Interviewer: The target is the putative pre-16S rRNA nuclease: MVWLGVDLGNARVGLALSDPELTFAHPAGNIHVAGDYFFAIDEVLNVIEDEHVDHVIVGLPLQMDGTEGKSAKKARRWAANLEKRLQAESEDSDSTEYQIPQVSLIDERLTTVSAHRQLFEAHKASNKHRPVVDQQSAVVILQTALDRTREQ

The starting minibinder is: DEEEYEEEDEEYEEEEEREIRRLYAGFTYYILMQMFRAGRITREQLERLAEYYERRDPVIALVIIAVLEAQ

Predicted structure:
Amino acid sequence: MVWLGVDLGNARVGLALSDPELTFAHPAGNIHVAGDYFFAIDEVLNVIEDEHVDHVIVGLPLQMDGTEGKSAKKARRWAANLEKRLQAESEDSDSTEYQIPQVSLIDERLTTVSAHRQLFEAHKASNKHRPVVDQQSAVVILQTALDRTREQ
Amino acid sequence: DEEEYEEEDEEYEEEEEREIRRLYAGFTYYILMQMFRAGRITREQLERLAEYYERRDPVIALVIIAVLEAQ
Repeated sequence: MVWLGVDLGNARVGLALSDPELTFAHPAGNIHVAGDYFFAIDEVLNVIEDEHVDHVIVGLPLQMDGTEGKSAKKARRWAANLEKRLQAESEDSDSTEYQIPQVSLIDERLTTVSAHRQLFEAHKASNKHRPVVDQQSAVVILQTALDRTREQ
Repeated sequence: DEEEYEEEDEEYEEEEEREIRRLYAGFTYYILMQMFRAGRITREQLERLAEYYERRDPVIALVIIAVLEAQ
């Protein structure tokens, strides 16, 4: 069983997967969306099934002062929609291996996430890498969740 | 001519994607090296994970092997 990290973006939904021993996160591709990442739900469900995901970590893009803007509220609706779809699939499933995956939101700009991003930027410092750094959010989101679990 | 422009856009997208993959591989290497040096992941775990990824994600398998060989 692995964990899935999700970075909800306007152009792409970034995906990361954990190893099966829940130690590290690695990139797992992108889903191209046309400005509405709700269209990614079905493909995310396919990834969850194909990879045997048992926990989904979704980034919560709070504003810098910690308040929720439109982006954070939309992300909560997406996660709630995914949860409903996963519950409906469990009710229709005869699989003895199906477990209802948990969906969690990560309060986005945690110190651990920021520290990892700062280290990456320090090693790769360049303004031309800025769009690429933003696209790695799924890996950082998932790694933060994995690190917090191991510390507990 | 629209086909010509579309082919150029696809080439830029493919090159950007390759660059993104190189940066992600570097980030993965950095994280694994830090975990390994801290004792948070063992050589035996890395060896099992390299086998796990050989067919699932060869780039990640190569990163793990690079960590193992950097000792």

Designer: Every structure and outcome here is a computed prediction, untested by experiment.

Interviewer: What happens with p.Glu19Asp + p.Met35Ala + p.Gln45Pro?

Designer: In the binder's first helix, Glu19 grazes target His129 and Met35 rests on target Thr23. In the second, Gln45 hydrogen-bonds to target Glu21. The variant is predicted to bind far worse and has no reliable placement. Proline may disrupt the helix and alanine removes bulk, but their effects can't be separated.

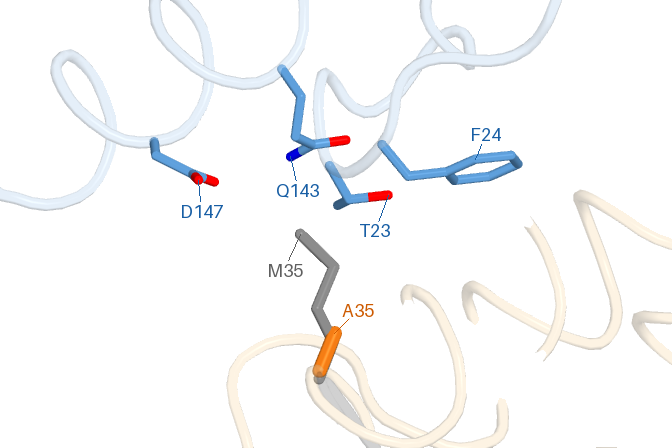
p.Met35Ala, overlaid on the earlier pose near target Thr23 and Phe24, with the old side chain gray, the new orange and target residues blue. Only one of the repeated predictions is pictured each time, with dashes for its possible hydrogen bonds; only those that persist from model to model count as bonds in the text.

Interviewer: And p.Tyr30Phe + p.Leu49Val + p.Ile64Arg?

Designer: Tyr30 touches target Leu119, Leu49 sits against the target's Asp19, Pro20 and Phe24 loop, and Ile64, in the third helix, has no lasting contact. Predicted binding is far worse, with no trustworthy pose. Valine may be too short for that loop, or arginine may disturb the binder's fold.

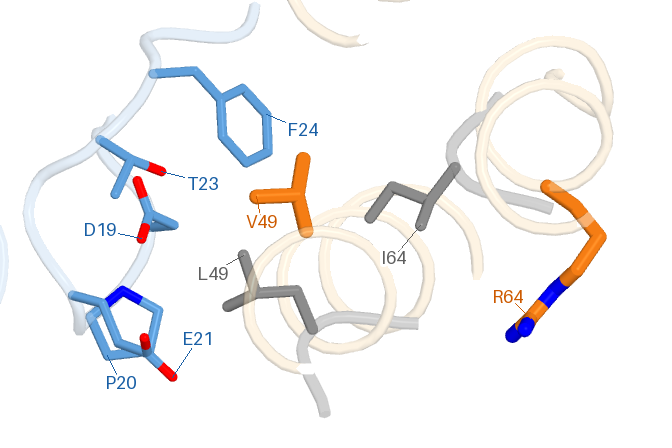
p.Leu49Val + p.Ile64Arg, overlaid on the earlier pose, with target Asp19, Pro20 and Phe24.

Interviewer: What about p.Ile20Gln + p.Leu23Arg + p.Ile31Leu?

Designer: All lie in the first helix. Ile20 meets target Val132, Leu23 meets target His129 and Val132, and Ile31 meets target His116. This variant is predicted to bind better and becomes the template. Gln20 loses steady contact, Arg23 keeps Val132, and Leu31 now lies against target Gln143. Polar side chains may suit this edge of the interface, and leucine favors helices, but no change is isolated.

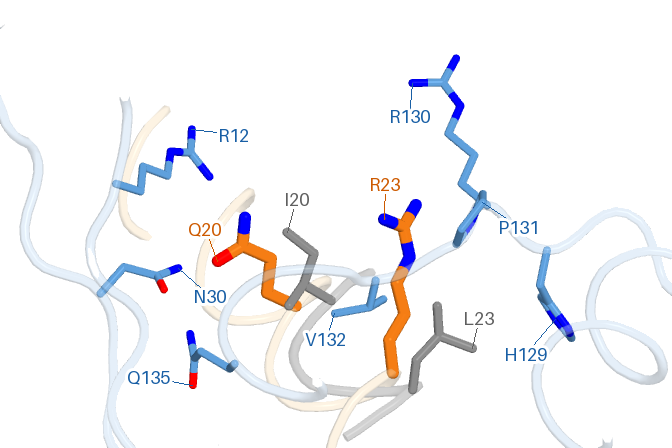
p.Leu23Arg + p.Ile20Gln near target His129, Arg130 and Val132.

Interviewer: How does p.Arg56Tyr fare?

Designer: Arg56, in the second helix, has no regular partner on the target. The prediction is for worse binding. Tyrosine finds no partner either, while binder Gln45 loses its bond to target Glu21 and Leu49 leaves target Pro20. The effect seems indirect, perhaps through how this helix sits.

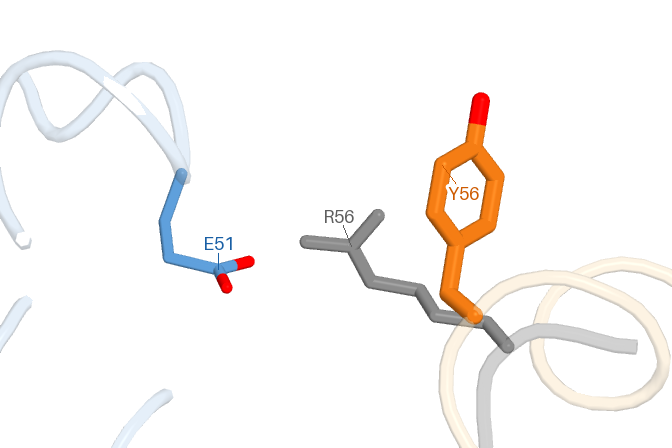
p.Arg56Tyr with target Glu51.

Interviewer: Next is p.Phe27Thr + p.Tyr30Leu + p.Met35Arg.

Designer: In the template, Phe27 nestles among target Arg117, Phe120, Gln136 and Val139. Tyr30 contacts target His116 and Phe120, and Met35 touches target Phe24. Binding is predicted to be far worse. The binder shifts, with Thr27 only brushing target Asp134, Leu30 moving to target Ala122 and His123, and Arg35 forming a salt bridge with target Asp147. Losing both rings may unseat the helix.

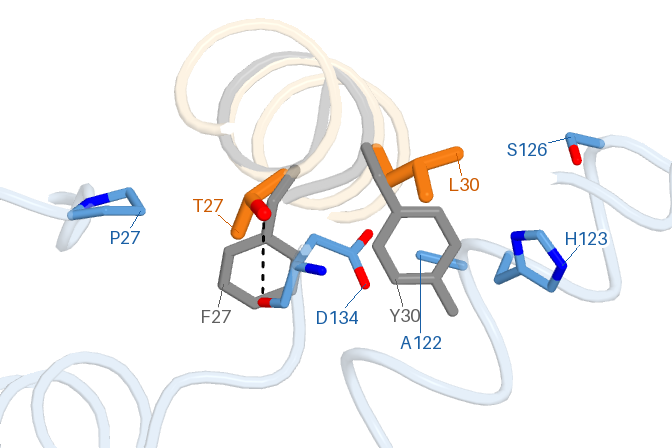
p.Phe27Thr + p.Tyr30Leu, with the old binder overlaid on the new pose, near target Ala122, His123 and Asp134.

Interviewer: What of p.Glu16Gln + p.Thr28Leu + p.Leu32Trp?

Designer: Glu16 stays clear of the target, while Thr28 and Leu32, a helical turn apart, both press on target Phe24. The variant is predicted to bind far worse, and its position is uncertain. Enlarging both side chains could crowd that ring.

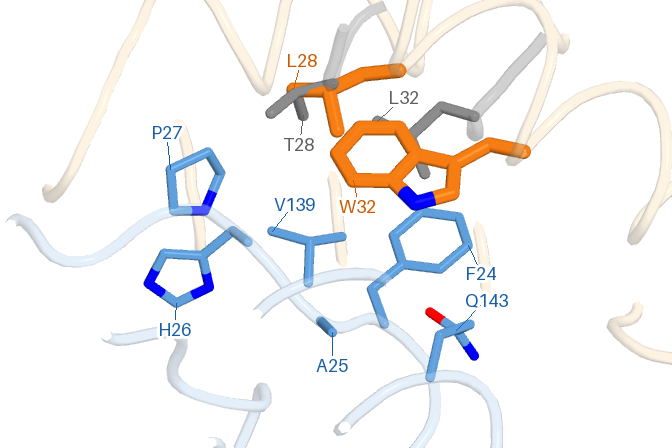
p.Thr28Leu + p.Leu32Trp near target Phe24, His26 and Pro27.

Interviewer: And p.Met35Arg alone?

Designer: It replaces the methionine lying against target Phe24, and is predicted to bind worse. Arginine bonds to the backbone of target Thr23, touches target Gln143 and pairs with target Asp147. In this setting, those polar contacts apparently don't repay the lost hydrophobic one.

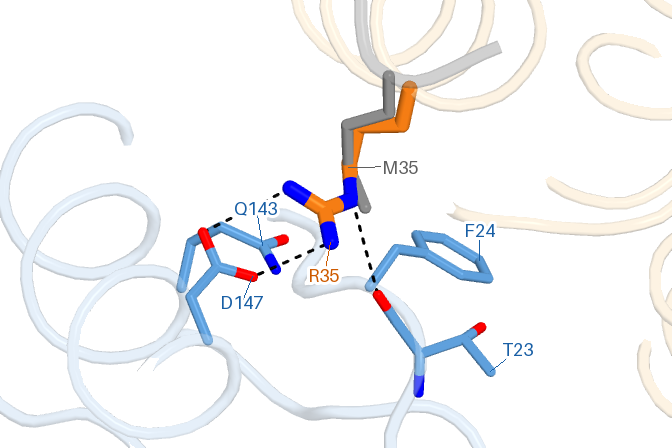
p.Met35Arg among target Thr23, Phe24, Gln143 and Asp147.

Interviewer: How about p.Tyr24Asp + p.Phe27Thr + p.Met35Arg?

Designer: Tyr24 covers target Pro27 and Val132 and hydrogen-bonds to target Gln135. Phe27 and Met35 start as before, by target Phe120 and Phe24 respectively. Predicted binding is about the same, so the template stays. Asp24 keeps Pro27 and bonds to target Gln136, Thr27 touches target Pro27 and Leu119, and Arg35 again reaches target Asp147. Binder Tyr53 loses some of its hold on target Asp19 and His26. Gains and losses may cancel.

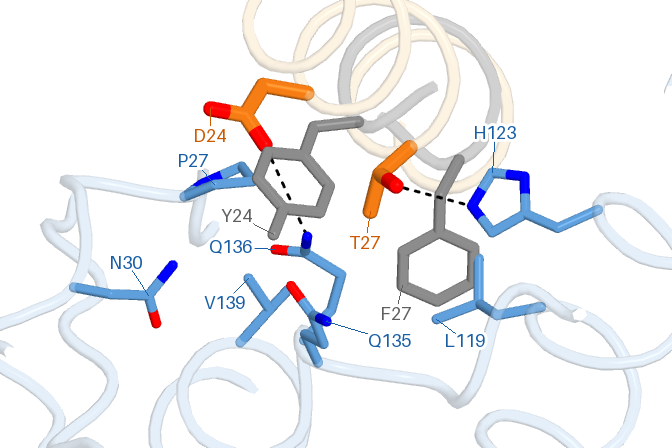
p.Phe27Thr + p.Tyr24Asp near target Pro27, Leu119 and Gln136.

Interviewer: What does p.Leu31Lys do?

Designer: Leu31 leans on target Gln143. With lysine, the binder is predicted to bind worse, despite keeping that contact and adding a salt bridge to target Asp147. Stripping water from a charge at a partly buried position may cost more than the pairing returns.

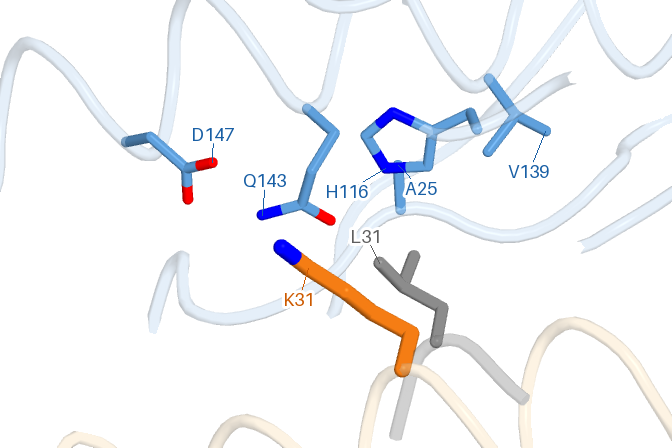
p.Leu31Lys beside target Gln143 and Asp147.

Interviewer: And p.Leu32Phe + p.Leu49Ile + p.Arg56Trp?

Designer: Leu32 and Leu49 both touch target Phe24, and Leu49 also lines target Asp19, Pro20 and Glu21. Arg56 makes no stable contact. This is predicted to bind far worse, with no dependable arrangement. The loop may need leucine's particular shape, though tryptophan could also contribute, since an aromatic at 56 already fared poorly.

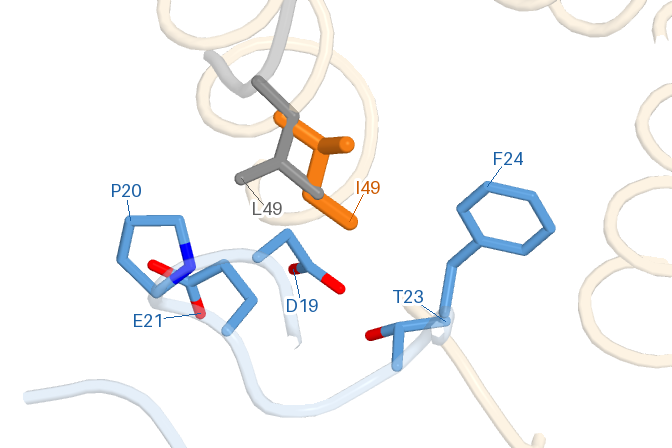
p.Leu49Ile beside target Asp19, Pro20, Glu21 and Phe24.

Interviewer: What comes of p.Tyr24Asp + p.Met35Arg + p.Ile60Val?

Designer: Tyr24 contacts target Pro27, Val132 and Gln135, Met35 contacts target Phe24, and Ile60, in the third helix, meets target Phe24 and His26. The combination is predicted to bind better and is the new template. Asp24 retains Pro27, Val60 keeps both partners, and Arg35 pairs with target Asp147, though near the like-charged target Arg150. Since Arg35 alone was unfavorable, its companions presumably matter, but the contacts don't show how.

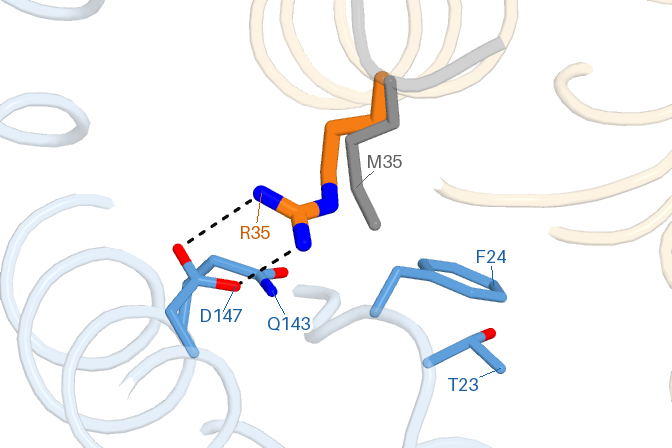
p.Met35Arg with target Phe24, Gln143 and Asp147.

Interviewer: Next, p.Gln34Ser + p.Ile41Tyr + p.Leu49Arg?

Designer: Gln34 touches target His116. Ile41, in the loop after the first helix, touches target Thr23 and Phe24, and Leu49 touches target Asp19, Pro20 and Phe24. Predicted binding falls steeply, and no convincing pose emerges. A bulky ring and a charge may both fit badly around Phe24, though neither is tried alone.

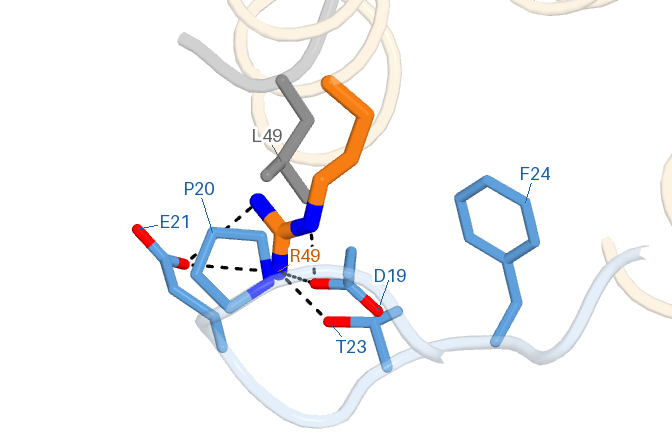
p.Leu49Arg near target Asp19, Pro20 and Phe24.

Interviewer: What about p.Gln20Glu + p.Phe27Ile + p.Tyr30Leu?

Designer: Gln20 skims target Pro131 and Val133. Phe27 is surrounded by target Arg117, Phe120, Gln136, Val139 and Val140, and Tyr30 lies on target His116 and Phe120. The variant is predicted to bind worse. The pose moves, and Glu20 gains a salt bridge to target Arg12, but Ile27 makes only glancing contact and Leu30 none that lasts. Isoleucine probably can't fill the ring's space.

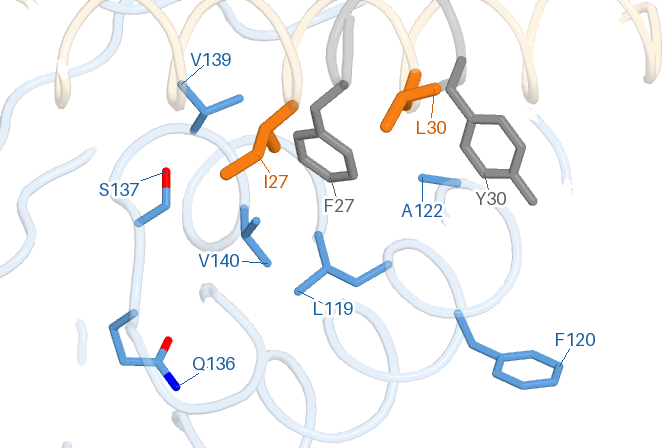
p.Phe27Ile + p.Tyr30Leu near target Phe120, Val139 and Val140.

Interviewer: And p.Tyr30Leu by itself?

Designer: This removes the tyrosine from target His116 and Phe120. Predicted binding is better, and the change joins the template. Leu30 settles against target Leu119 and His123. Binder Phe27 also gains Leu119 while leaving target Arg117, and Gln34 leaves His116. Leucine seems to suit this hydrophobic face when Phe27 is beside it, which the earlier Leu30 variants lacked.

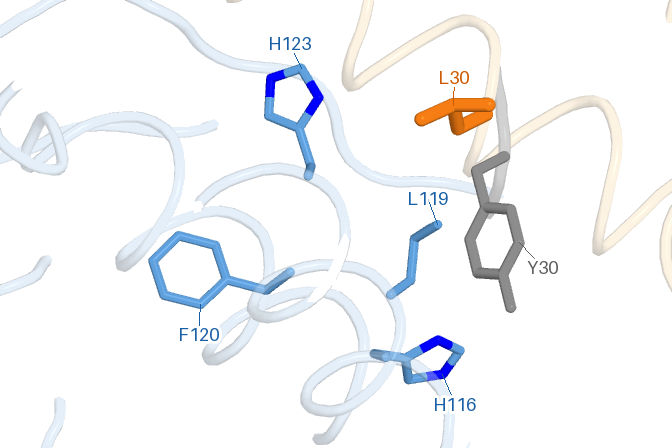
p.Tyr30Leu among target His116, Leu119, Phe120 and His123.

Interviewer: How does p.Tyr5Leu turn out?

Designer: Tyr5 sits near the binder's N-terminus, away from the target. Predicted binding is essentially unchanged, and the template keeps tyrosine. Leucine makes no contact either, which probably explains the indifference.

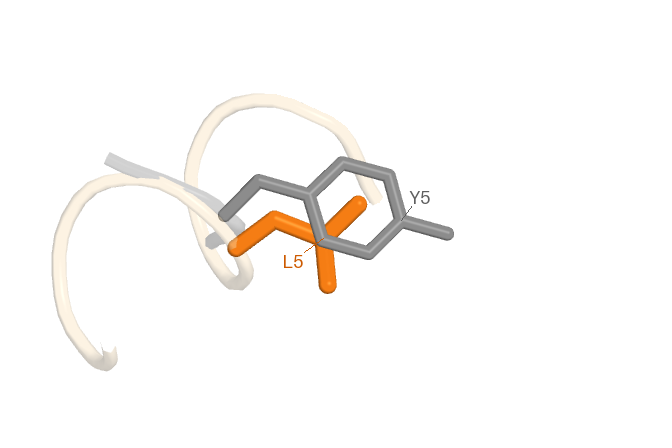
p.Tyr5Leu, with the old binder overlaid on the new pose and no target residue close enough to draw.

Interviewer: And p.Glu19Arg + p.Phe27Ile + p.Gln45Tyr?

Designer: Glu19 brushes target Arg130, Phe27 sits among target Leu119, Phe120, His123, Gln136 and Val139, and Gln45 bonds to target Glu21. It is predicted to bind worse. Arg19 finds no partner, Ile27 touches only target Leu119 and Val140, and Tyr45 bonds to target Asp19. The pose shifts, and binder Asp24 loses its bond to target Gln136. The missing ring is again a plausible cause, though not isolated.

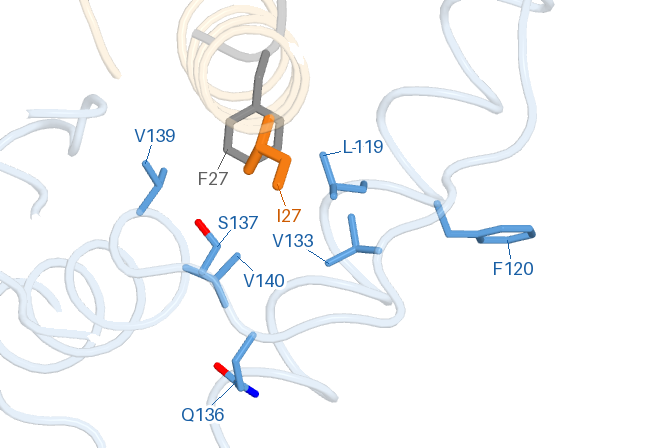
p.Phe27Ile near target Leu119, Phe120 and Val140.

Interviewer: Which design is best overall?

Designer: The template carrying p.Ile20Gln + p.Leu23Arg + p.Tyr24Asp + p.Tyr30Leu + p.Ile31Leu + p.Met35Arg + p.Ile60Val. It is predicted to bind far better than the start, with a confidently modelled interface.

Its sequence is: DEEEYEEEDEEYEEEEEREQRRRDAGFTYLLLMQRFRAGRITREQLERLAEYYERRDPVVALVIIAVLEAQ

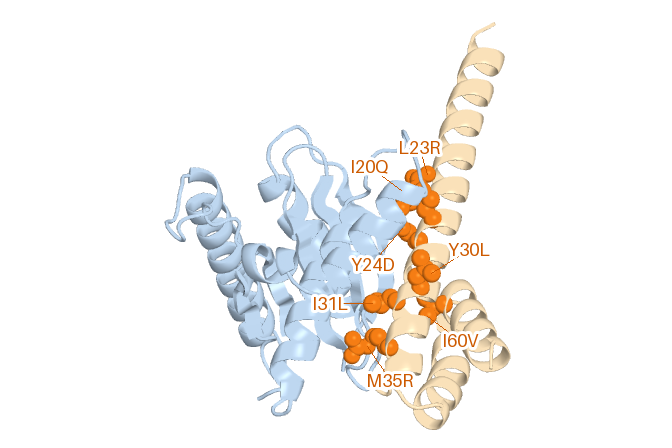
The final complex, with the target pale blue, the binder pale orange and side chains that differ from the start as orange spheres.

Interviewer: So what does this target want from a binder?

Designer: The predictions favor hydrophobic contact at two patches. Against the target helices bearing Leu119, Phe120, His123, Val139 and Gln143, they favor phenylalanine at binder position 27 and leucines at 30 and 31. Around target Phe24, they favor medium aliphatic side chains: binder Leu32, Leu49 and Val60, with Ile41 on neighboring target Thr23. Every variant altering 32 or 49 fares far worse, although always alongside other changes.

Polar contacts frame these patches. Binder Asp24 bonds to target Gln136, Gln45 and Arg48 to target Glu21, and Tyr53 to target His26 and the Asp19 backbone. Binder Arg35 pairs with target Asp147, but is favored only together with Asp24 and Val60.

The predictions argue against crowding target Phe24, putting lysine at binder position 31 or an aromatic at 56, and shrinking Phe27, which at best breaks even. They also caution against trading hydrophobic contact for a salt bridge and assuming a gain.